The starting design was a 75-residue minibinder that laid two helices against a CheW-like domain-containing protein from a Planctomycetota bacterium.

Target sequence: MSERGSHACSFRLDGRLFGFDLARVREVHPYSPWVPVPLAHRGIHGLVNLRGRIHLILNIRALLGLPEKAPSESDLLILFNETAGPSLGVVVDEIGGILPLAGPSLDSSGPLVASAMAAKDDMLTMVRAEALISAVSQREPDGGEKS

Starting design: NSNEESNSKLFLLTISILMNRLIDFIEKYPDDEEAIKKYKKKFIKTLKRVVKIFADIDKDVKKAGTDALLDLIKQ

Structure prediction before any mutation:
């Protein structure tokens, strides 16, 4: 069982508020040129080289089943430390800030969503950063499509 | 050193992800030889792109390993 942190790194996707345990987050980085990996899993955004360290950036929008969005220079990267896997990150629409995780939550045993809790006038959905790599690494007969 | 270890692990992970997609495609369309041929052409292009981004950082070690892998795929 993973430990619950005391703070979330919050962000938005499709206007909805999500968060990662702040203890998993190394940094937030502005939009950066990236190399697509066509034919990879739908949850893969691409590869970025940040000062000699290559990161695999995940399309967390796709992994959460949210509507597609074209890449934008206003997008941001949340880069994880090694507790979530080797040099992983996600692309998000905007950063929501650091929020305390002090209050009642509705816990989930699902693979990607850990819990939900009230955050002012919004619902904060906590995502398991450490579970994202499994979502894109395994064999899946969702298959590519014939072009 | 730390970047080299991280990049090596990520390269292997990325290759593993791509190989899984190739296998999934072949298993989904096992009798469609033309679709598999087209997919393999796209797969090789994608693999070369992945190899290039990693090779630009550590040409000697990663290039030798990736050249061997690409030769296997082209057989």
């Amino acid at each position: 069982m993973s430990e619950r942190g005391s703070h979330a790194c919050s962000f938005r996707l499709d206007g909805r508020l999500f968060g990662f345990d702040l203890a998993r987050v190394r940094e937030v980085h502005p939009y950066s040129p990236w190399v697509p990996v066509p034919l990879a899993h739908r949850g893969i955004h691409g590869l970025v080289n940040l000062r000699g360290r290559i990161h695999l950036i995940l399309n967390i929008r796709a992994l959460l089943g949210l509507p597609e969005k074209a890449p934008s220079e206003s997008d941001l990267l949340i880069l994880f430390n090694e507790t979530a896997g080797p040099s992983l990150g996600v692309v998000v629409d905007e950063i929501g800030g650091i929020l305390p995780l002090a209050g009642p939550s509705l816990d989930s045993s699902g693979p990607l969503v850990a819990s939900a809790m009230a955050a002012k006038d919004d619902m904060l959905t906590m995502v398991r950063a450490e579970a994202l790599i499994s979502a894109v690494s395994q064999r899946e007969p969702d298959g590519g499509e014939k072009s | 050193n730390s970047n080299e270890e991280s990049n090596s692990k990520l390269f292997l992970l990325t290759i593993s992800i791509l190989m899984n997609r190739l296998i999934d495609f072949i298993e989904k369309y096992p009798d469609d030889e033309e679709a598999i041929k087209k997919y393999k052409k796209k797969f090789i292009k994608t693999l070369k792109r992945v190899v290039k981004i990693f090779a630009d950082i550590d040409k000697d070690v990663k290039k030798a390993g990736t050249d061997a892998l690409l030769d296997l795929i082209k057989q």

The binder's first helix ran from target Arg53, across a nonpolar surface including Ile54, Leu56, Pro86 and Ile133, to Arg139 in the target's C-terminal tail. The second helix lay along the target loop from Val35 to Leu39. All structures and outcomes here were computed rather than measured, with each change in binding reflecting a model's assessment of the predicted interface.

## Trial 1: E27D and K42Q

Binder Glu27 formed a salt bridge with target Arg139, and Lys42 rested on target Leu39. With E27D and K42Q in place, predicted binding stayed about level, and the starting design was retained. Asp27 kept the bridge, while Gln42 only grazed Leu39, suggesting that close contact there was dispensable.

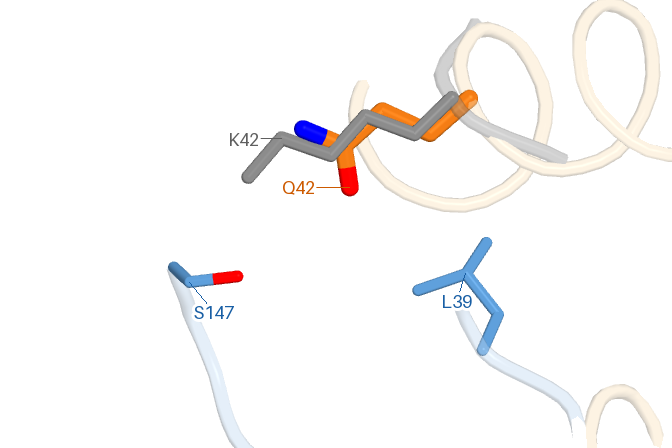
K42Q beside target Leu39 and Ser147, with the old side chain gray, the new one orange and target residues blue. Only one of the repeated predictions is pictured each time, with dashes for its possible hydrogen bonds; a bond that most other predictions lack is treated as absent in the text.

## Trial 2: L10M, N20L and F25L

Binder Leu10 lay against target Ile54, His55, Leu56 and Pro86, Asn20 hydrogen-bonded to the backbone of target Ser137, and Phe25 brushed the tail. The model placed the L10M, N20L and F25L variant far below the starting design. Met10 kept similar contacts, but Leu20, lacking a polar side chain, lost the hydrogen bond. That may have contributed, although none of the mutations was tested alone.

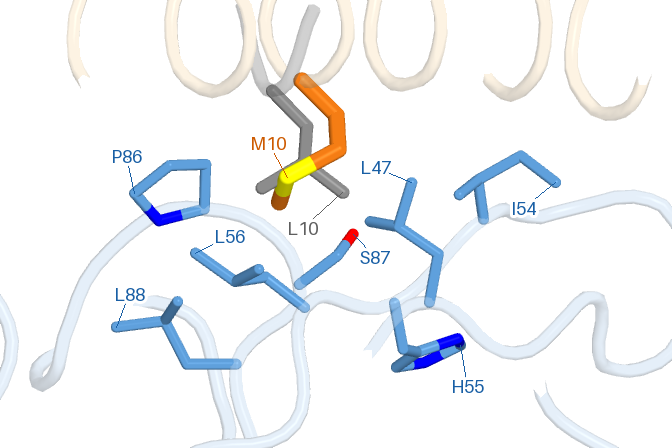
L10M with target Ile54, His55, Leu56 and Pro86.

## Trial 3: N3D, L10V and I23L

Binder Asn3 hydrogen-bonded to target Arg53, Leu10 covered the patch around target Leu56, and Ile23 leaned on target Arg139. The N3D, L10V and I23L variant was predicted to bind better and became the best design so far. Asp3 formed a salt bridge with Arg53, and Leu23 stayed on Arg139. The smaller Val10 retained only Pro86, while binder Leu13 gained Leu56. Both the charge pairing and the repacking could have helped.

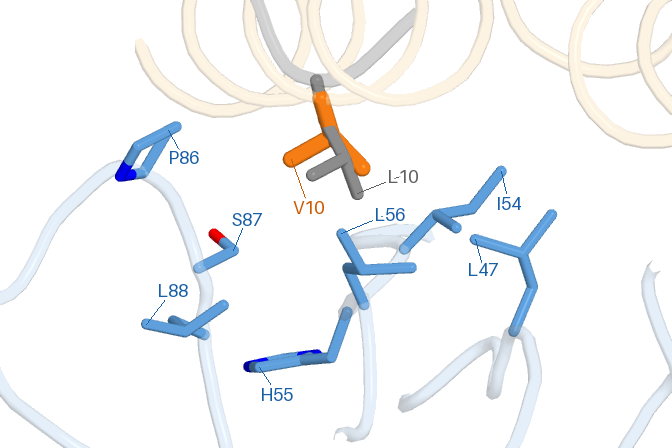
L10V with target Ile54, His55, Leu56 and Pro86.

## Trial 4: D24Q, K28I and F54M

Binder Asp24 made a salt bridge to target Arg139 and a hydrogen bond to the Glu140 backbone. Lys28 skimmed the tail, and Phe54 sat on target Ile54. With D24Q, K28I and F54M, predicted binding fell sharply. Gln24 lost both polar interactions, Ile28 met target Gly143, and Met54 stayed on Ile54. Binder Asp3, Asn20 and Arg49 also lost packing, so the disturbance appeared widespread.

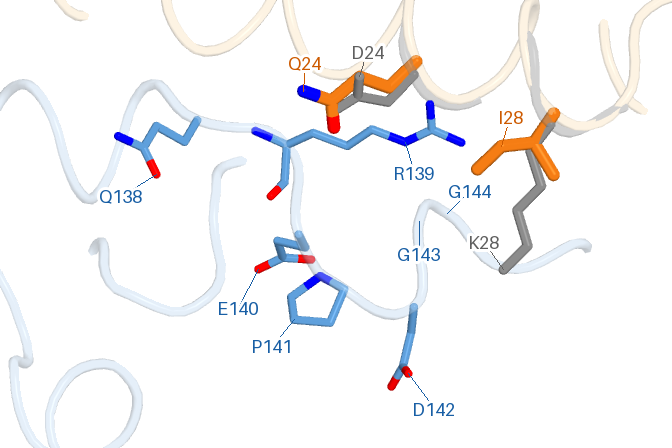
D24Q and K28I along the target stretch from Gln138 to Gly144.

## Trial 5: Y39M and T46A

Binder Tyr39 lay on target Leu39, while Thr46 touched target Val37 and hydrogen-bonded to the Pro38 backbone. The prediction put Y39M with T46A below the best design so far. Met39 left Leu39, and Ala46 still touched Pro38 but had no hydroxyl to offer. The second helix had probably loosened its hold on this loop.

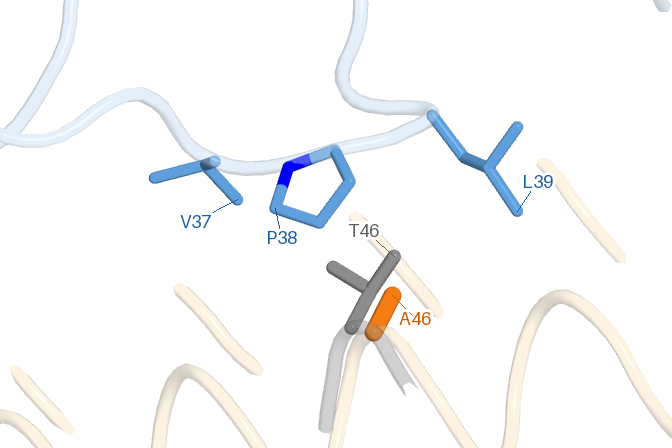
T46A against target Val37, Pro38 and Leu39.

## Trial 6: K9I, F25T and E27Y

Binder Lys9 touched target Pro86, Phe25 rested on target Gly144, and Glu27 paired with target Arg139. The K9I, F25T and E27Y variant was a much worse binder in the model. Ile9 kept Pro86, but neither Thr25 nor Tyr27 found a lasting contact, and binder Tyr29 and Asp32 lost target Lys146. Weaker attachment to the tail, including the missing Arg139 bridge, was a plausible cause.

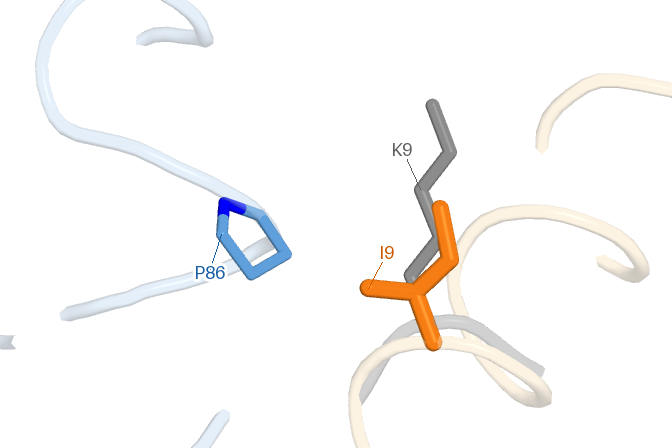
K9I next to target Pro86.

## Trial 7: D3E, F25H and E27D

Binder Asp3 and Glu27 paired with target Arg53 and Arg139, respectively, and Phe25 touched target Gly144. With D3E, F25H and E27D, computed binding fell. Asp27 again kept its bridge, which cast suspicion on the other mutations. His25 had no stable partner, and Glu3 only grazed Arg53, suggesting that side-chain length mattered there as well as charge.

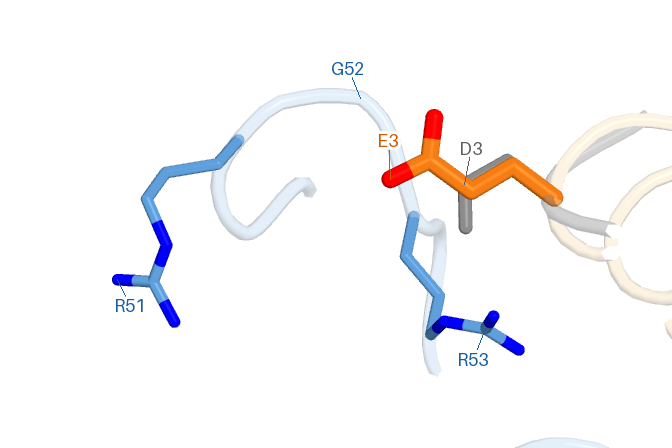
D3E near target Arg51, Gly52 and Arg53.

## Trial 8: S2A and D24N

Binder Ser2 lightly touched target Arg53, and Asp24 held target Arg139 and Glu140. The model ranked S2A with D24N below the best design so far. Ala2 remained marginal, while neutral Asn24 exchanged the salt bridge for a hydrogen bond to Arg139 and let go of Glu140. The paired mutations left the cause unresolved.

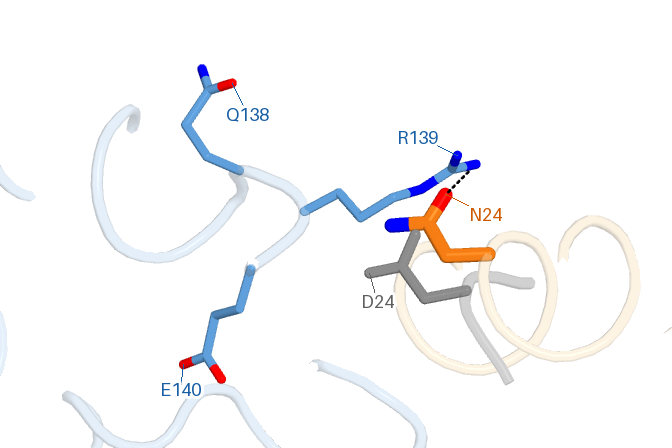
D24N with target Gln138, Arg139 and Glu140.

## Trial 9: L13A, R21E and F43Y

Binder Leu13 packed against target Leu56 and Ile133, Arg21 lay on target Ala40 and His41, and Phe43 brushed target Leu39. The L13A, R21E and F43Y variant was predicted to be a worse binder. Glu21 and Tyr43 kept those contacts, whereas Ala13 reached only target Pro86. Removing nonpolar bulk from the middle of the interface was the likeliest explanation.

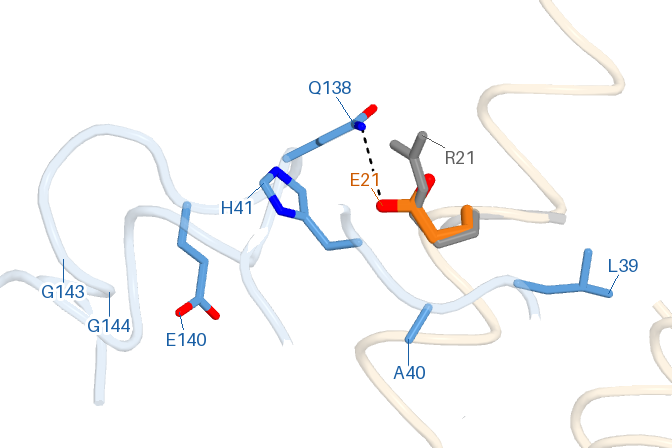
R21E near target Leu39, Ala40, His41 and Glu140.

## Trial 10: V10L and D24K

Binder Val10 touched target Pro86, and Asp24 paired with target Arg139. With V10L and D24K, predicted binding declined. Leu10 recovered its original contacts, but binder Leu13 lost target Leu56, as though the two leucines competed for it. Lys24 moved to target Pro141, possibly repelled by the like charge of Arg139.

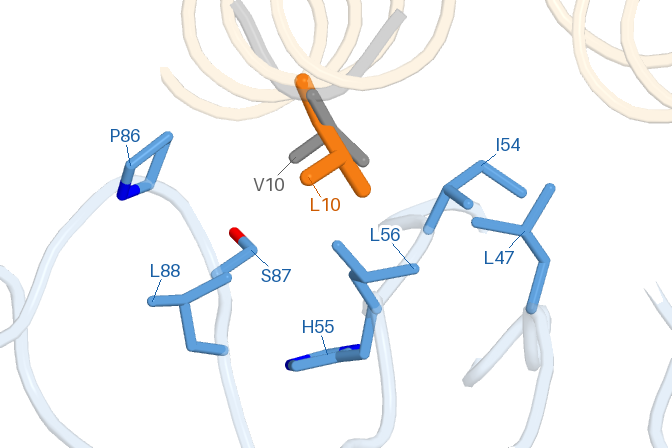
V10L with target Ile54, His55, Leu56 and Pro86.

## Trial 11: T14D, Y29F and I53S

Binder Thr14 sat at the edge of target Val37, Leu47 and Leu56, Tyr29 touched target Lys146, and Ile53 rested on target Val35. The model placed the T14D, Y29F and I53S variant far below the best design so far and could not position it reliably. Its contacts were therefore unknown, but a charge and a small polar group would be expected to suit these nonpolar surfaces poorly.

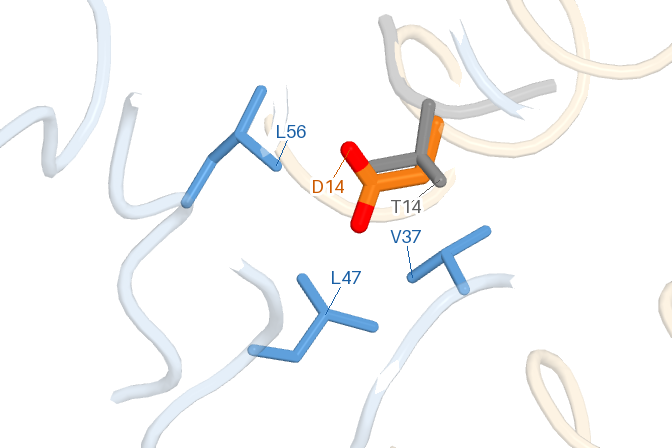
T14D with target Val37, Leu47 and Leu56, the variant laid onto the earlier design's pose.

## Trial 12: L23K and D24N

Binder Leu23 and Asp24 both engaged target Arg139. The L23K and D24N variant was computed to be a worse binder. Asn24 again hydrogen-bonded to Arg139, but Lys23 made no persistent contact, and binder Asn20 lost its packing on the arginine. A positive charge seemed a poor replacement for leucine beside this cationic group.

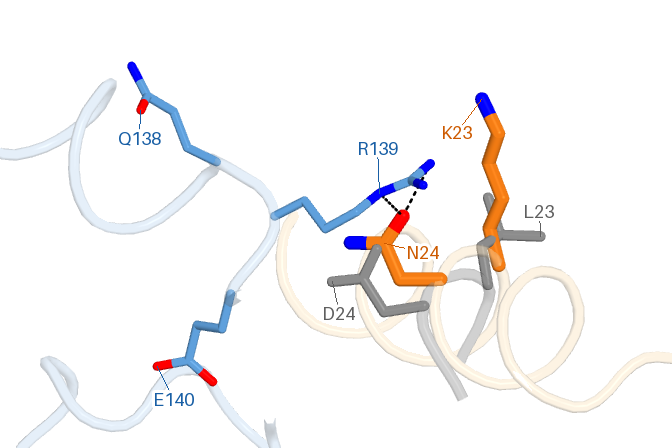
D24N and L23K beside target Gln138, Arg139 and Glu140.

## Trial 13: D24N and F43M

Binder Asp24 bridged to target Arg139, while Phe43 made only glancing contact with target Leu39. With D24N and F43M, predicted binding rose, and this variant became the best design so far. Asn24 merely rested on Arg139, but the flexible Met43 settled onto Leu39. Since D24N had accompanied declines in trials 8 and 12, methionine was the likelier source of the gain, and the Asp24 bridge appeared expendable.

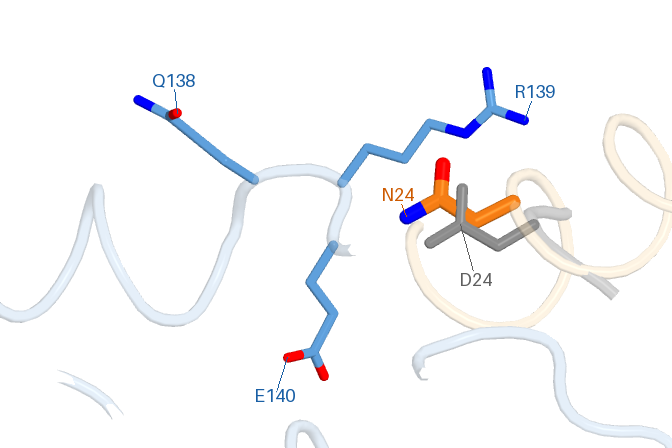
D24N with target Gln138, Arg139 and Glu140.

## Trial 14: S8G and R21E

Binder Ser8 had no regular partner. Arg21 lay on target Ala40 and His41, hydrogen-bonded to the Leu39 and Ala40 backbone, and paired with target Glu140. The prediction placed S8G with R21E above the best design so far, and both were carried forward. Gly8 made no lasting contact, and Glu21 kept only the packing. Binder Ile17 regained target Ile44, while contacts with target Lys146 disappeared. These changes did not readily explain the gain.

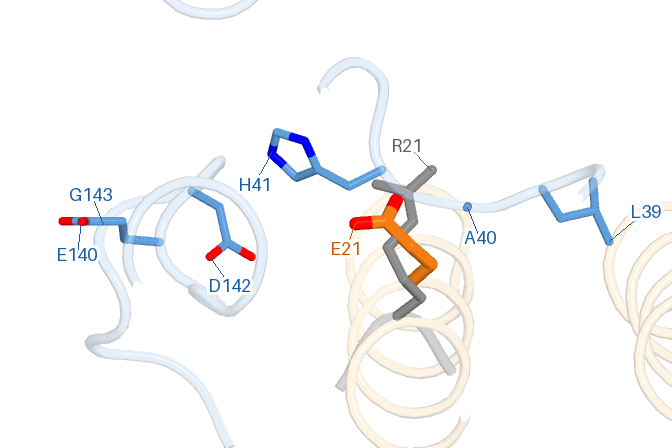
R21E near target Leu39, Ala40, His41 and Glu140.

## Trial 15: S6L, E21D and M43F

Binder Ser6 hydrogen-bonded to target Arg53 and Ser87, Glu21 lay on target Ala40 and His41, and Met43 touched target Leu39. The S6L, E21D and M43F variant was predicted to bind far less well. Asp21 added a hydrogen bond to the His41 backbone, but Leu6 lost both of serine's bonds, binder Asp3 lost its bridge, and Phe43 hardly reached Leu39. The damage probably arose around Arg53, at Leu39, or at both.

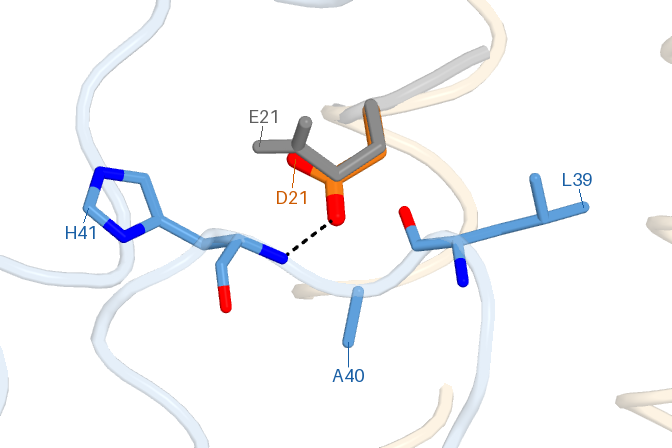
E21D against target Leu39, Ala40 and His41.

## Trial 16: S2E and N24D

Binder Ser2 now hydrogen-bonded to target Arg53, and Asn24 only skirted target Gln138 and Arg139. With S2E and N24D, predicted binding was about unchanged, and the trial 14 design was retained. Asp24 restored its bonds to target Arg139 and Glu140, while Glu2 lost the hydrogen bond. Either the effects cancelled or neither mattered much.

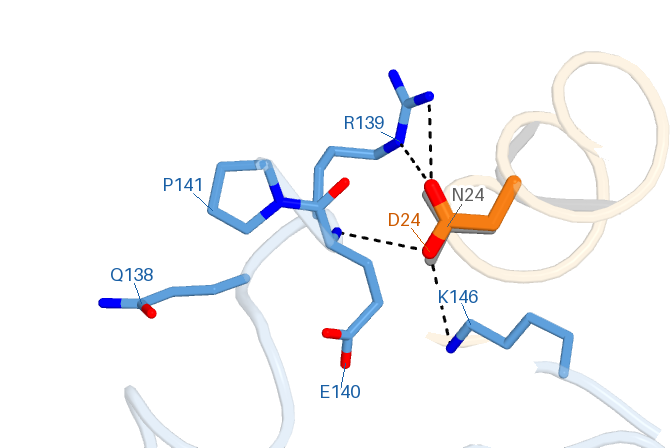
N24D with target Gln138, Arg139 and Glu140.

## Trial 17: L13P and R49A

Binder Leu13 packed against target Leu56, Pro86 and Ile133, and Arg49 lay across target Val35 and Pro38. The model ranked L13P with R49A far below the best design so far. Neither new residue held a contact. Both helices thus lost packing, and proline, which lacks a backbone amide hydrogen, may also have distorted the first.

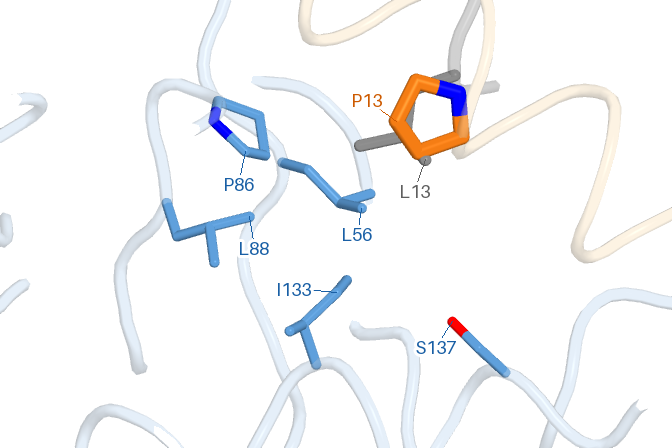
L13P with target Leu56, Pro86, Leu88 and Ile133.

## Trial 18: L13T and L18D

Binder Leu13 occupied the same nonpolar site, and Leu18 covered target Val37 and Ala40. The L13T and L18D variant was a far worse binder by prediction, and no dependable placement emerged. Shrinking one leucine and replacing the other with a charge probably undermined the hydrophobic centre of the interface.

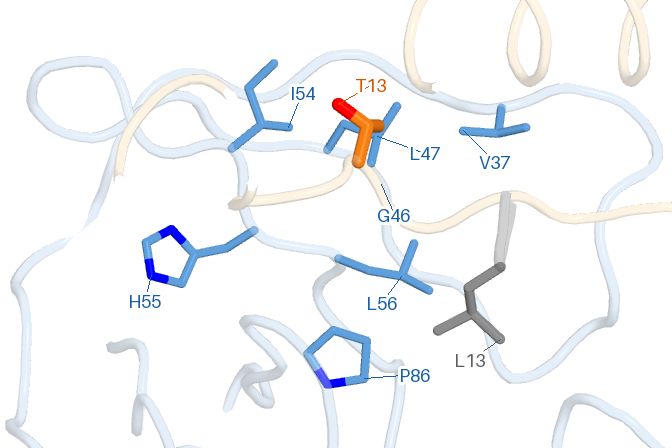
L13T with target Leu47, Ile54, Leu56 and Pro86, the variant laid onto the earlier design's pose.

## What the predictions favored

The best design overall came from trial 14 and carried N3D, S8G, L10V, R21E, I23L, D24N and F43M. It ranked far above the start, with a confidently predicted interface.

Final design: NSDEESNGKVFLLTISILMNELLNFIEKYPDDEEAIKKYKKKMIKTLKRVVKIFADIDKDVKKAGTDALLDLIKQ

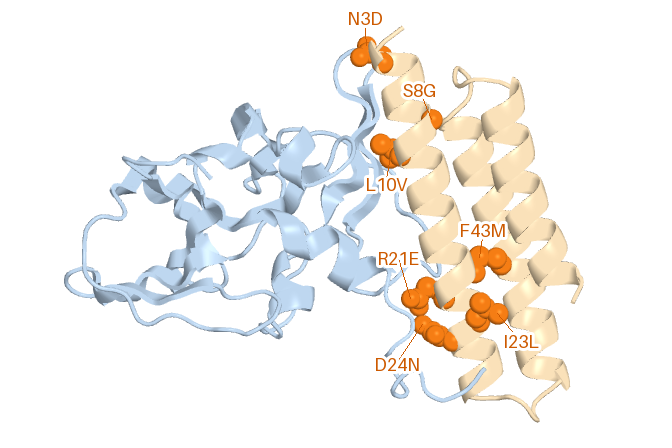
The whole final complex, with the target pale blue, the binder pale orange and side chains that differ from the start as orange spheres.

Because mutations always came in groups, the preferences at individual positions remained inferences. The predictions favored a nonpolar centre, with binder Leu13 on target Leu56, Pro86 and Ile133, a compact Val10 beside it, and Leu18 on target Val37 and Ala40. Binder Ile17, never varied, covered target Ile44 and Val136. Along the target's Val35 to Leu39 loop, they favored binder Tyr39, a flexible Met43, a hydrogen-bonding Thr46, a long Arg49 and a nonpolar Ile53.

The target's Arg53 and Arg139 called for polar partners at either end. Short binder Asp3 and Ser6 suited Arg53, while an acid at position 27 and Leu23 suited Arg139, with Asn20 bonding to the nearby target backbone. Position 24 accepted aspartate or asparagine. The predictions argued against shrinking Leu13, putting acids at binder positions 14 or 18, and placing lysine beside target Arg139.